# Swapping side chains on a minibinder for L-rhamnose mutarotase

The target was a bacterial L-rhamnose mutarotase.

Target sequence: MKQAFVMQLKPGCEAQYRQRHDEIWPDLVVLLKDYGIADYHIYLQPQTLQLFAHCSVPDNFDGAALKQEAVMQRWWHSMSPLMATLPGSHEPLSIPLQPMFCLE

Starting binder: SKEEFAREVIAYIEEAVAVSDPPPEVRAIIEEGIRLIRAGDVEGVRRLLQENFDKLSGSIQFYFAAYIYYVGEGLDSSSFLVQ

Folding the sequences together gives this model.
Amino acid sequence: MKQAFVMQLKPGCEAQYRQRHDEIWPDLVVLLKDYGIADYHIYLQPQTLQLFAHCSVPDNFDGAALKQEAVMQRWWHSMSPLMATLPGSHEPLSIPLQPMFCLE
Amino acid sequence: SKEEFAREVIAYIEEAVAVSDPPPEVRAIIEEGIRLIRAGDVEGVRRLLQENFDKLSGSIQFYFAAYIYYVGEGLDSSSFLVQ
């Protein structure tokens, strides 16, 4: 099952955002794979600083449980200075995207 | 809460405006959007975004869309899922 969403990077944070992902924590990689997340790609529109992401998740994906994982929360906390977040949390402010076309 | 989300979105919009220093016409549109957000006028924000889409930067478009999504479509005080 495909998920896609858009997030907002803060001005001047492009290089640091990329570097943090180049140095992604091994524990986070293990966690995401354990939840069945695959084909996770993030793209930057460099003029708007929008971050467009998509991934595949299993039919039984438990996103609510993932959000409660300590590693996930620590990652979000570390990234939160670079981007817009939800009020009262460090989770990235994200808008889900509607699927419009799939070429199989 | 909706009020807490509105304050946070306004803060992000103001940060974006401070960085980009938009022309007076665009600044006036953004300030009207902020006024509508403070008033809780979701439909007003939607119309403002639609009517002025091509004049607004992508970041401002994103923040108005985020407000519309979380306050108007998916988040009321009883279904707010952050935290």

All structures here were generated by computer, and the effects on binding were predicted from them rather than measured.

## Step 1: Leu8, His12, Leu59 and Trp62

The binder received leucine in place of both Glu8 and Ser59, histidine in place of Tyr12 and tryptophan in place of Phe62. Glu8 had touched target Pro87, Tyr12 had hydrogen-bonded to target Thr85, and Phe62 had covered target Val6, Met7, Gln8, Leu93 and Ile95. Ser59 had only grazed the surface.

The modelled interaction got weaker than the starting design's. No reliable binding arrangement emerged, and no single swap could be blamed.

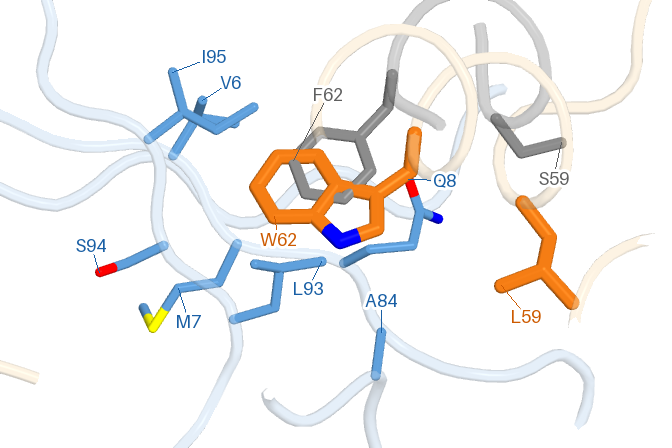
Tryptophan in place of Phe62 and leucine in place of Ser59, with old side chains gray, new ones orange and target residues, including Val6, Leu93 and Ile95, blue. Here and below, any dashes link polar atoms that lie close in one sampled model; the description keeps to bonds found in a majority of the models.

## Step 2: Arg4, Tyr5, Ile63 and Phe69

Next came arginine in place of Glu4, tyrosine in place of Phe5, isoleucine in place of Tyr63 and phenylalanine in place of Tyr69. Glu4 and Phe5 had rested on target Pro87, Tyr63 on target Gln8 and Tyr69 on target Pro96.

Predicted affinity fell, and the binder's placement was too uncertain to show why.

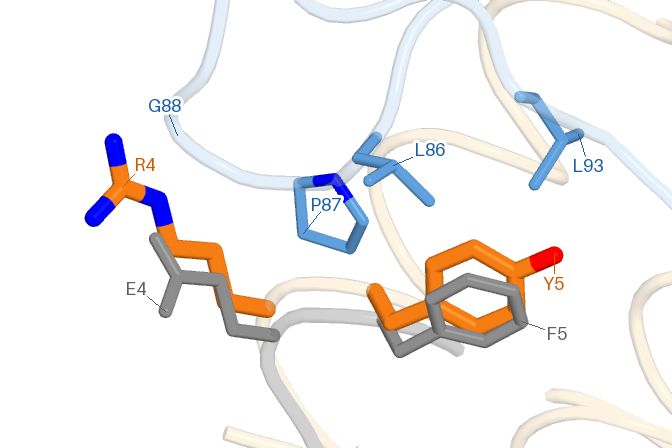
Tyrosine in place of Phe5 and arginine in place of Glu4, near target Pro87 and Leu93.

## Step 3: Val63, Leu65, Gln66 and Lys83

This step put valine in place of Tyr63, leucine in place of Ala65, glutamine in place of Ala66 and lysine in place of Gln83. Tyr63 had met target Gln8, Ala65 had brushed target Ile95, and Ala66 had sat against target Leu93 and Ile95. Gln83 had lacked a regular partner.

The result was a predicted loss, with no dependable contacts to inspect. Crowding at the former alanines was one possible cause.

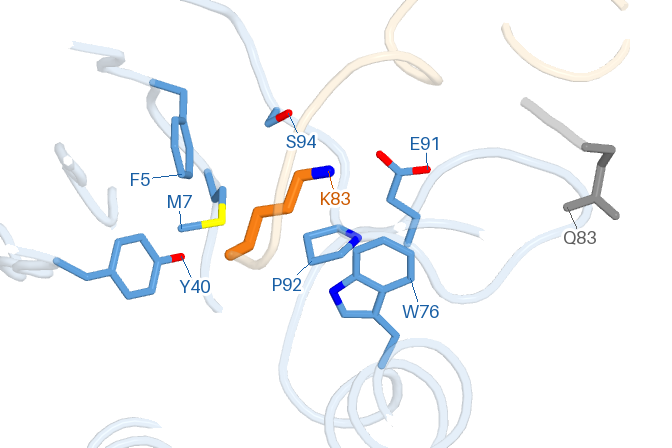
Lysine in place of Gln83, overlaid on the earlier design's pose near target Tyr40, Trp76 and Glu91.

## Step 4: Phe12, Ala15, Pro19 and Ser62

The swaps were phenylalanine in place of Tyr12, alanine in place of Glu15, proline in place of Val19 and serine in place of Phe62. On the target, the old residues had respectively bonded to Thr85, skimmed Lys10, touched Pro11 and covered the patch around Val6.

The modelled interaction weakened, leaving the binder's position unclear. Losing a hydroxyl, removing a ring or putting proline in a helix could each have contributed.

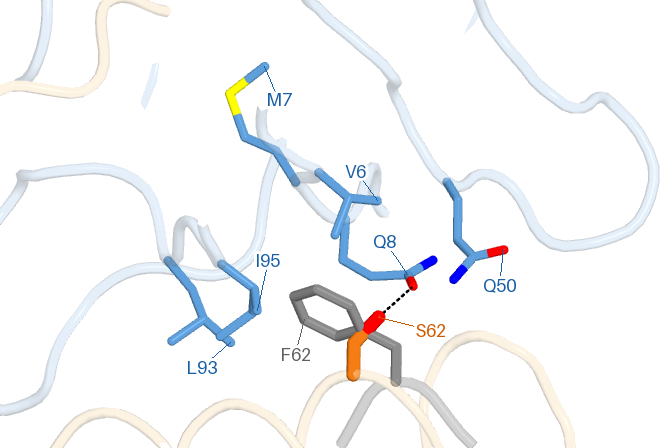
Serine in place of Phe62, near target Val6, Leu93 and Ile95.

## Step 5: Asp79

Aspartate in place of Ser79 altered a binder loop residue that had no lasting contact with the target.

Predicted affinity stayed about level. Aspartate found no partner either, which probably explained the indifference, and the starting design remained the running best.

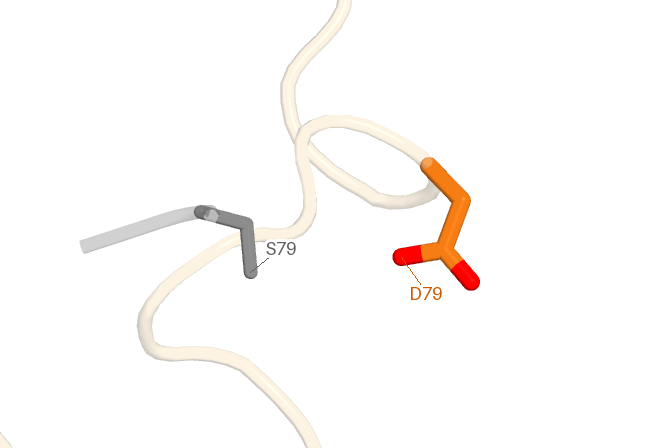
Aspartate in place of Ser79, with the old binder overlaid on the new pose and no target residue near enough to draw.

## Step 6: Val62

Valine in place of Phe62 changed only the ring in the binder's fourth helix that spanned target Val6, Met7, Gln8, Leu93 and Ile95.

This brought a predicted loss and no trustworthy pose. Valine is hydrophobic too, but it was probably too short to cover these strand residues, and its branched shape suits helices less well.

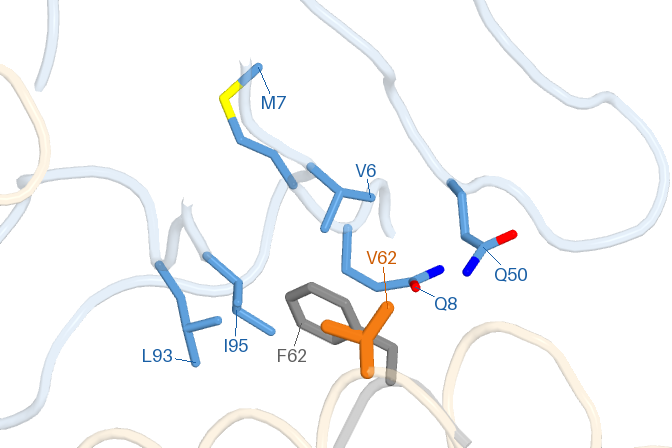
Valine in place of Phe62, near target Val6, Met7 and Ile95.

## Step 7: Met5

In the binder's first helix, methionine went in place of Phe5, which had leaned on target Pro87 and Leu93.

The modelled interaction got stronger, making this the running best. Methionine kept the same partners, while the binder's distant Gln83 gained contact with target Trp75. A flexible hydrophobic chain may have fitted more comfortably than a rigid ring, though the local contacts did not explain the difference.

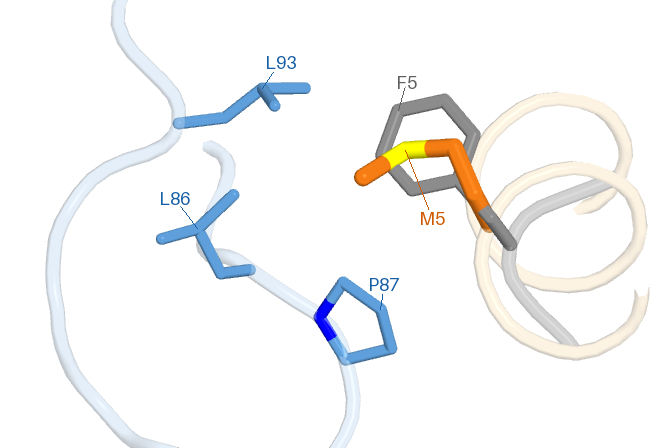
Methionine in place of Phe5, beside target Leu86, Pro87 and Leu93.

## Step 8: Trp12, Leu62, His79 and Ile83

The Met5 design received tryptophan in place of Tyr12, leucine in place of Phe62, histidine in place of Ser79 and isoleucine in place of Gln83. Tyr12 and Phe62 had held their earlier contacts, and Ser79 had grazed target Gln3. Gln83 had hydrogen-bonded to target Tyr40 and touched target Trp75.

Predicted affinity fell sharply. No clear pose emerged, perhaps because separate parts of the interface were disturbed together.

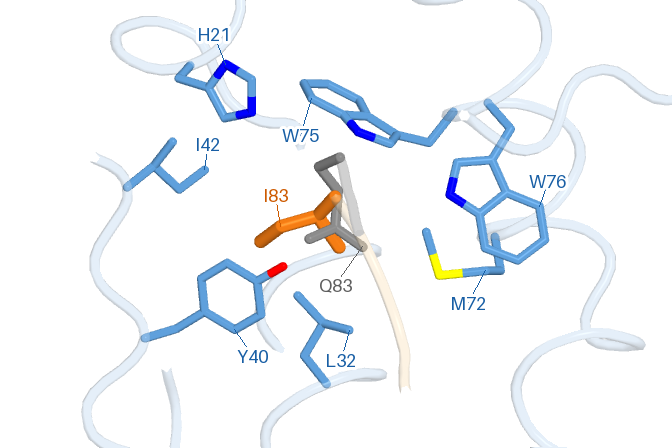
Isoleucine in place of Gln83, near target His21, Tyr40 and Trp75.

## Step 9: Asp15, Leu66, Met78 and Phe81

This variant had aspartate in place of Glu15, leucine in place of Ala66, methionine in place of Ser78 and phenylalanine in place of Leu81. Glu15 and Ser78 had made only glancing contacts. Ala66 had touched target Leu93 and Ile95, and Leu81's backbone had bonded to target Tyr40.

A large predicted loss followed. Added bulk may have obstructed the fit, but the complex was too uncertain to tell.

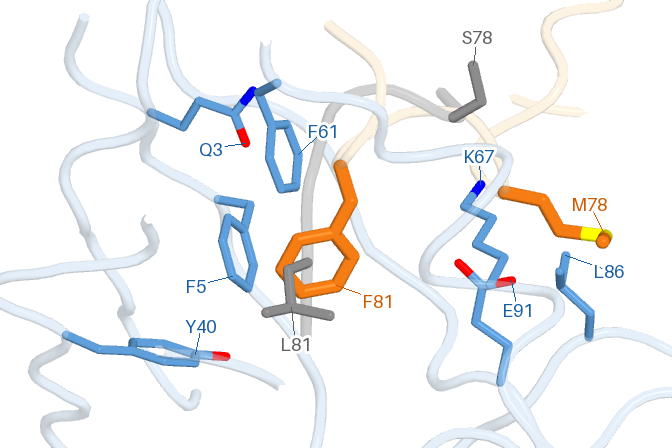
Phenylalanine in place of Leu81 and methionine in place of Ser78, near target Tyr40, Phe61 and Lys67.

## Step 10: Gln8, Asp79, Pro81 and Met83

The binder took glutamine in place of Glu8, aspartate in place of Ser79, proline in place of Leu81 and methionine in place of Gln83. Their respective target partners had been Pro87, Gln3 (faintly), Tyr40, and both Tyr40 and Trp75.

Predicted affinity rose, and all four swaps joined the running best. Binder Gln8 added a hydrogen bond to the backbone of target Thr85, and Asp79 touched target Gly63. Pro81 kept the backbone bond to target Tyr40 and nestled among target Phe5, Ile37, Tyr40, Cys55 and Phe61. Met83 lay against target His21, Ile24, Leu32, Tyr40, Ile42 and Trp75, while binder Val82 picked up target Trp76 and Glu91.

Seating the tail among these largely nonpolar residues plausibly helped, although no swap could be credited alone.

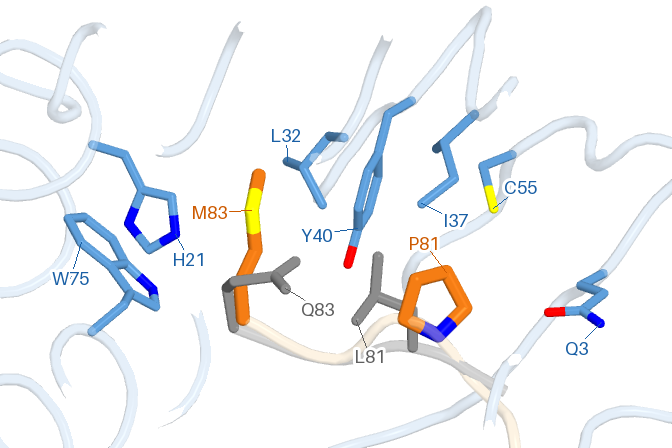
Methionine in place of Gln83 and proline in place of Leu81, among target His21, Ile37, Tyr40 and Trp75.

## Step 11: Met8

Methionine went in place of binder Gln8, which had touched target Pro87 and bonded to the backbone of target Thr85.

The modelled interaction got weaker. Methionine rested on target Leu86 and Pro87 but lost the hydrogen bond, suggesting that nonpolar contact could not make up for the amide.

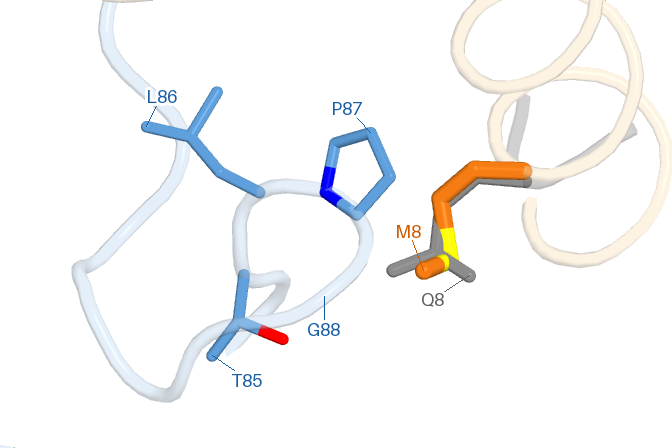
Methionine in place of binder Gln8, beside target Thr85, Leu86 and Pro87.

## Step 12: Asp77

Aspartate in place of Ser77 replaced a loop residue that had hydrogen-bonded to target Lys67.

Predicted affinity was essentially unchanged, and the running best kept serine. Despite its opposite charge, aspartate made no persistent contact with the lysine, so the lost bond apparently mattered little in this design.

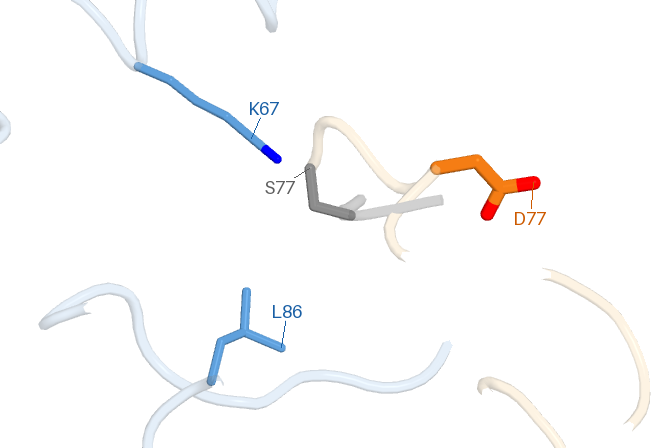
Aspartate in place of Ser77, with target Lys67 and Leu86.

## Step 13: Ile62, Asn79, Asp80 and Glu83

This step put isoleucine in place of Phe62, asparagine in place of Asp79, aspartate in place of Phe80 and glutamate in place of Met83. Phe62 had covered its usual patch, Asp79 had touched target Gly63, Phe80 had met target Gln3, Phe5 and Pro96, and binder Met83 had occupied the site around target Leu32.

The predicted loss was large. Ile62 lost target Met7, Gln8 and Leu93, Asn79's backbone bonded to target Gln3, and Asp80 only skimmed the surface. Glu83 made just a backbone bond to target Tyr40. Reduced nonpolar packing at several sites was a likely cause.

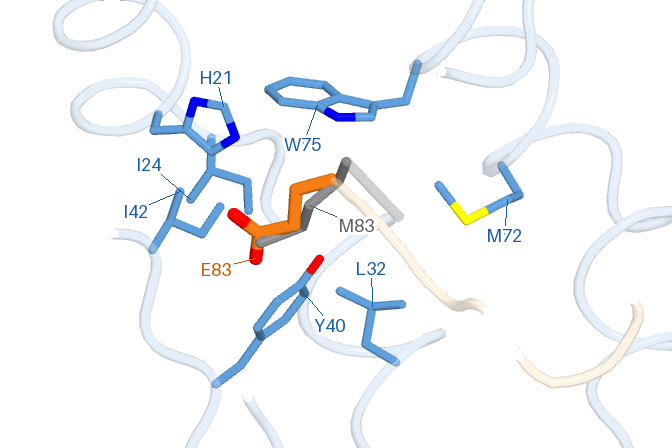
Glutamate in place of binder Met83, near target Leu32, Tyr40 and Trp75.

## Step 14: Arg80

Arginine went in place of Phe80, whose ring had lain against target Gln3, Phe5 and Pro96.

This gave a predicted gain and a new running best. Arginine retained target Phe5 and Pro96 and hydrogen-bonded to both the backbone and side chain of target Ser94. Its long stem probably preserved packing while its tip supplied donors that the ring lacked. Among other shifts, binder Ser77 gained a bond to target Glu91, and Asp79 left target Gly63.

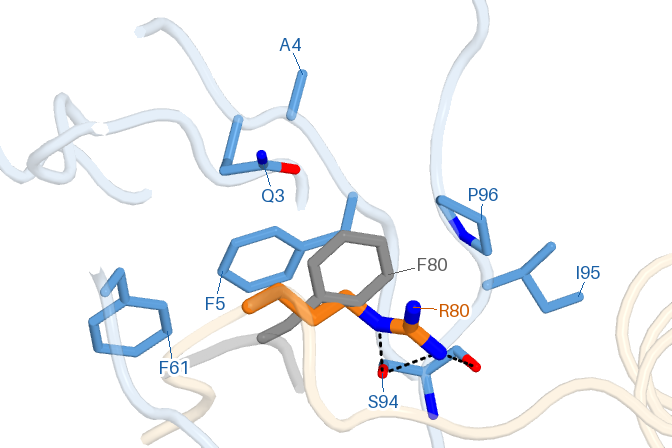
Arginine in place of Phe80, beside target Phe5, Ser94 and Pro96.

## Step 15: Asp77 alongside Arg80

Aspartate was again tried in place of Ser77, which by now had hydrogen bonds to both Lys67 and Glu91 of the target.

Predicted affinity fell. Aspartate held neither partner. Unlike in step 12, there was a bond to target Glu91 to lose, and a carboxylate would probably repel the glutamate that serine's hydroxyl could bond with.

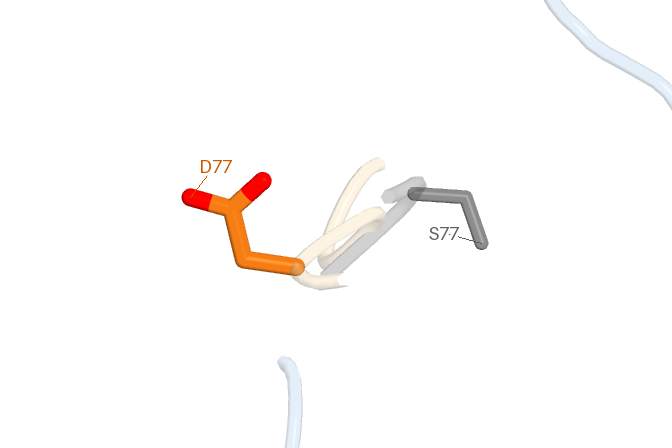
Aspartate in place of Ser77, with the old binder superimposed on the new pose and no target residue within drawing range.

## Step 16: Tyr8

Tyrosine went in place of binder Gln8, which had touched target Pro87 and bonded to the backbones of target Thr85 and Leu86.

The modelled interaction weakened. Like methionine earlier, tyrosine lay on target Leu86 and Pro87 without hydrogen bonding, again suggesting that the amide suited this loop better. Binder Met5 also lost contact with target Leu93.

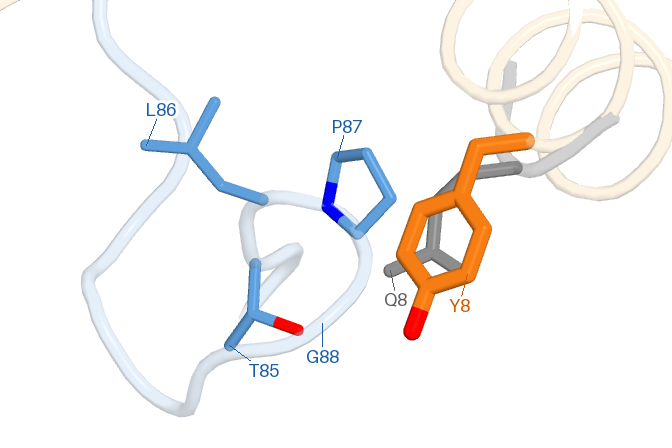
Tyrosine in place of binder Gln8, beside target Thr85, Leu86 and Pro87.

## The resulting design

The overall best came from step 14 and showed a large predicted gain over the start. It carried Met5, Gln8, Asp79, Arg80, Pro81 and Met83, and its interface was modelled with confidence.

Final binder: SKEEMARQVIAYIEEAVAVSDPPPEVRAIIEEGIRLIRAGDVEGVRRLLQENFDKLSGSIQFYFAAYIYYVGEGLDSSDRPVM

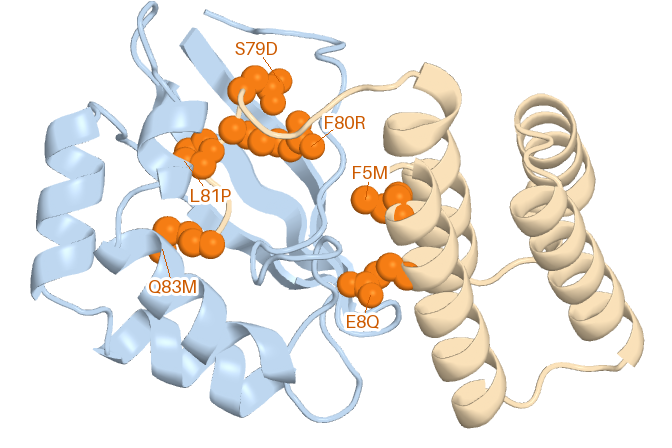
The whole final complex, with the target pale blue, the binder pale orange and side chains that differ from the start as orange spheres.

## What this target wants

On the binder's first helix, the predictions favored methionine at position 5 against target Pro87 and Leu93, and glutamine at 8 to bond with the target's loop backbone. On the fourth helix, they favored phenylalanine at 62 across the target's strands. Binder Tyr12, Ala66 and Tyr70 also supported the interface, though none was tested alone.

In the tail, they favored serine at 77 for target Lys67 and Glu91, and arginine at 80 for target Ser94. Nonpolar Pro81, Val82 and Met83 combined packing with backbone hydrogen bonds around target Tyr40, Trp75 and Trp76, with the evidence applying to them as a group.

The predictions argued against shrinking binder Phe62, trading the amide at 8 for hydrophobic bulk, or placing aspartate at 77 once Arg80 was present. Acidic residues at 80 and 83 and larger ones at 66 also looked unfavorable, but were tried only alongside other swaps.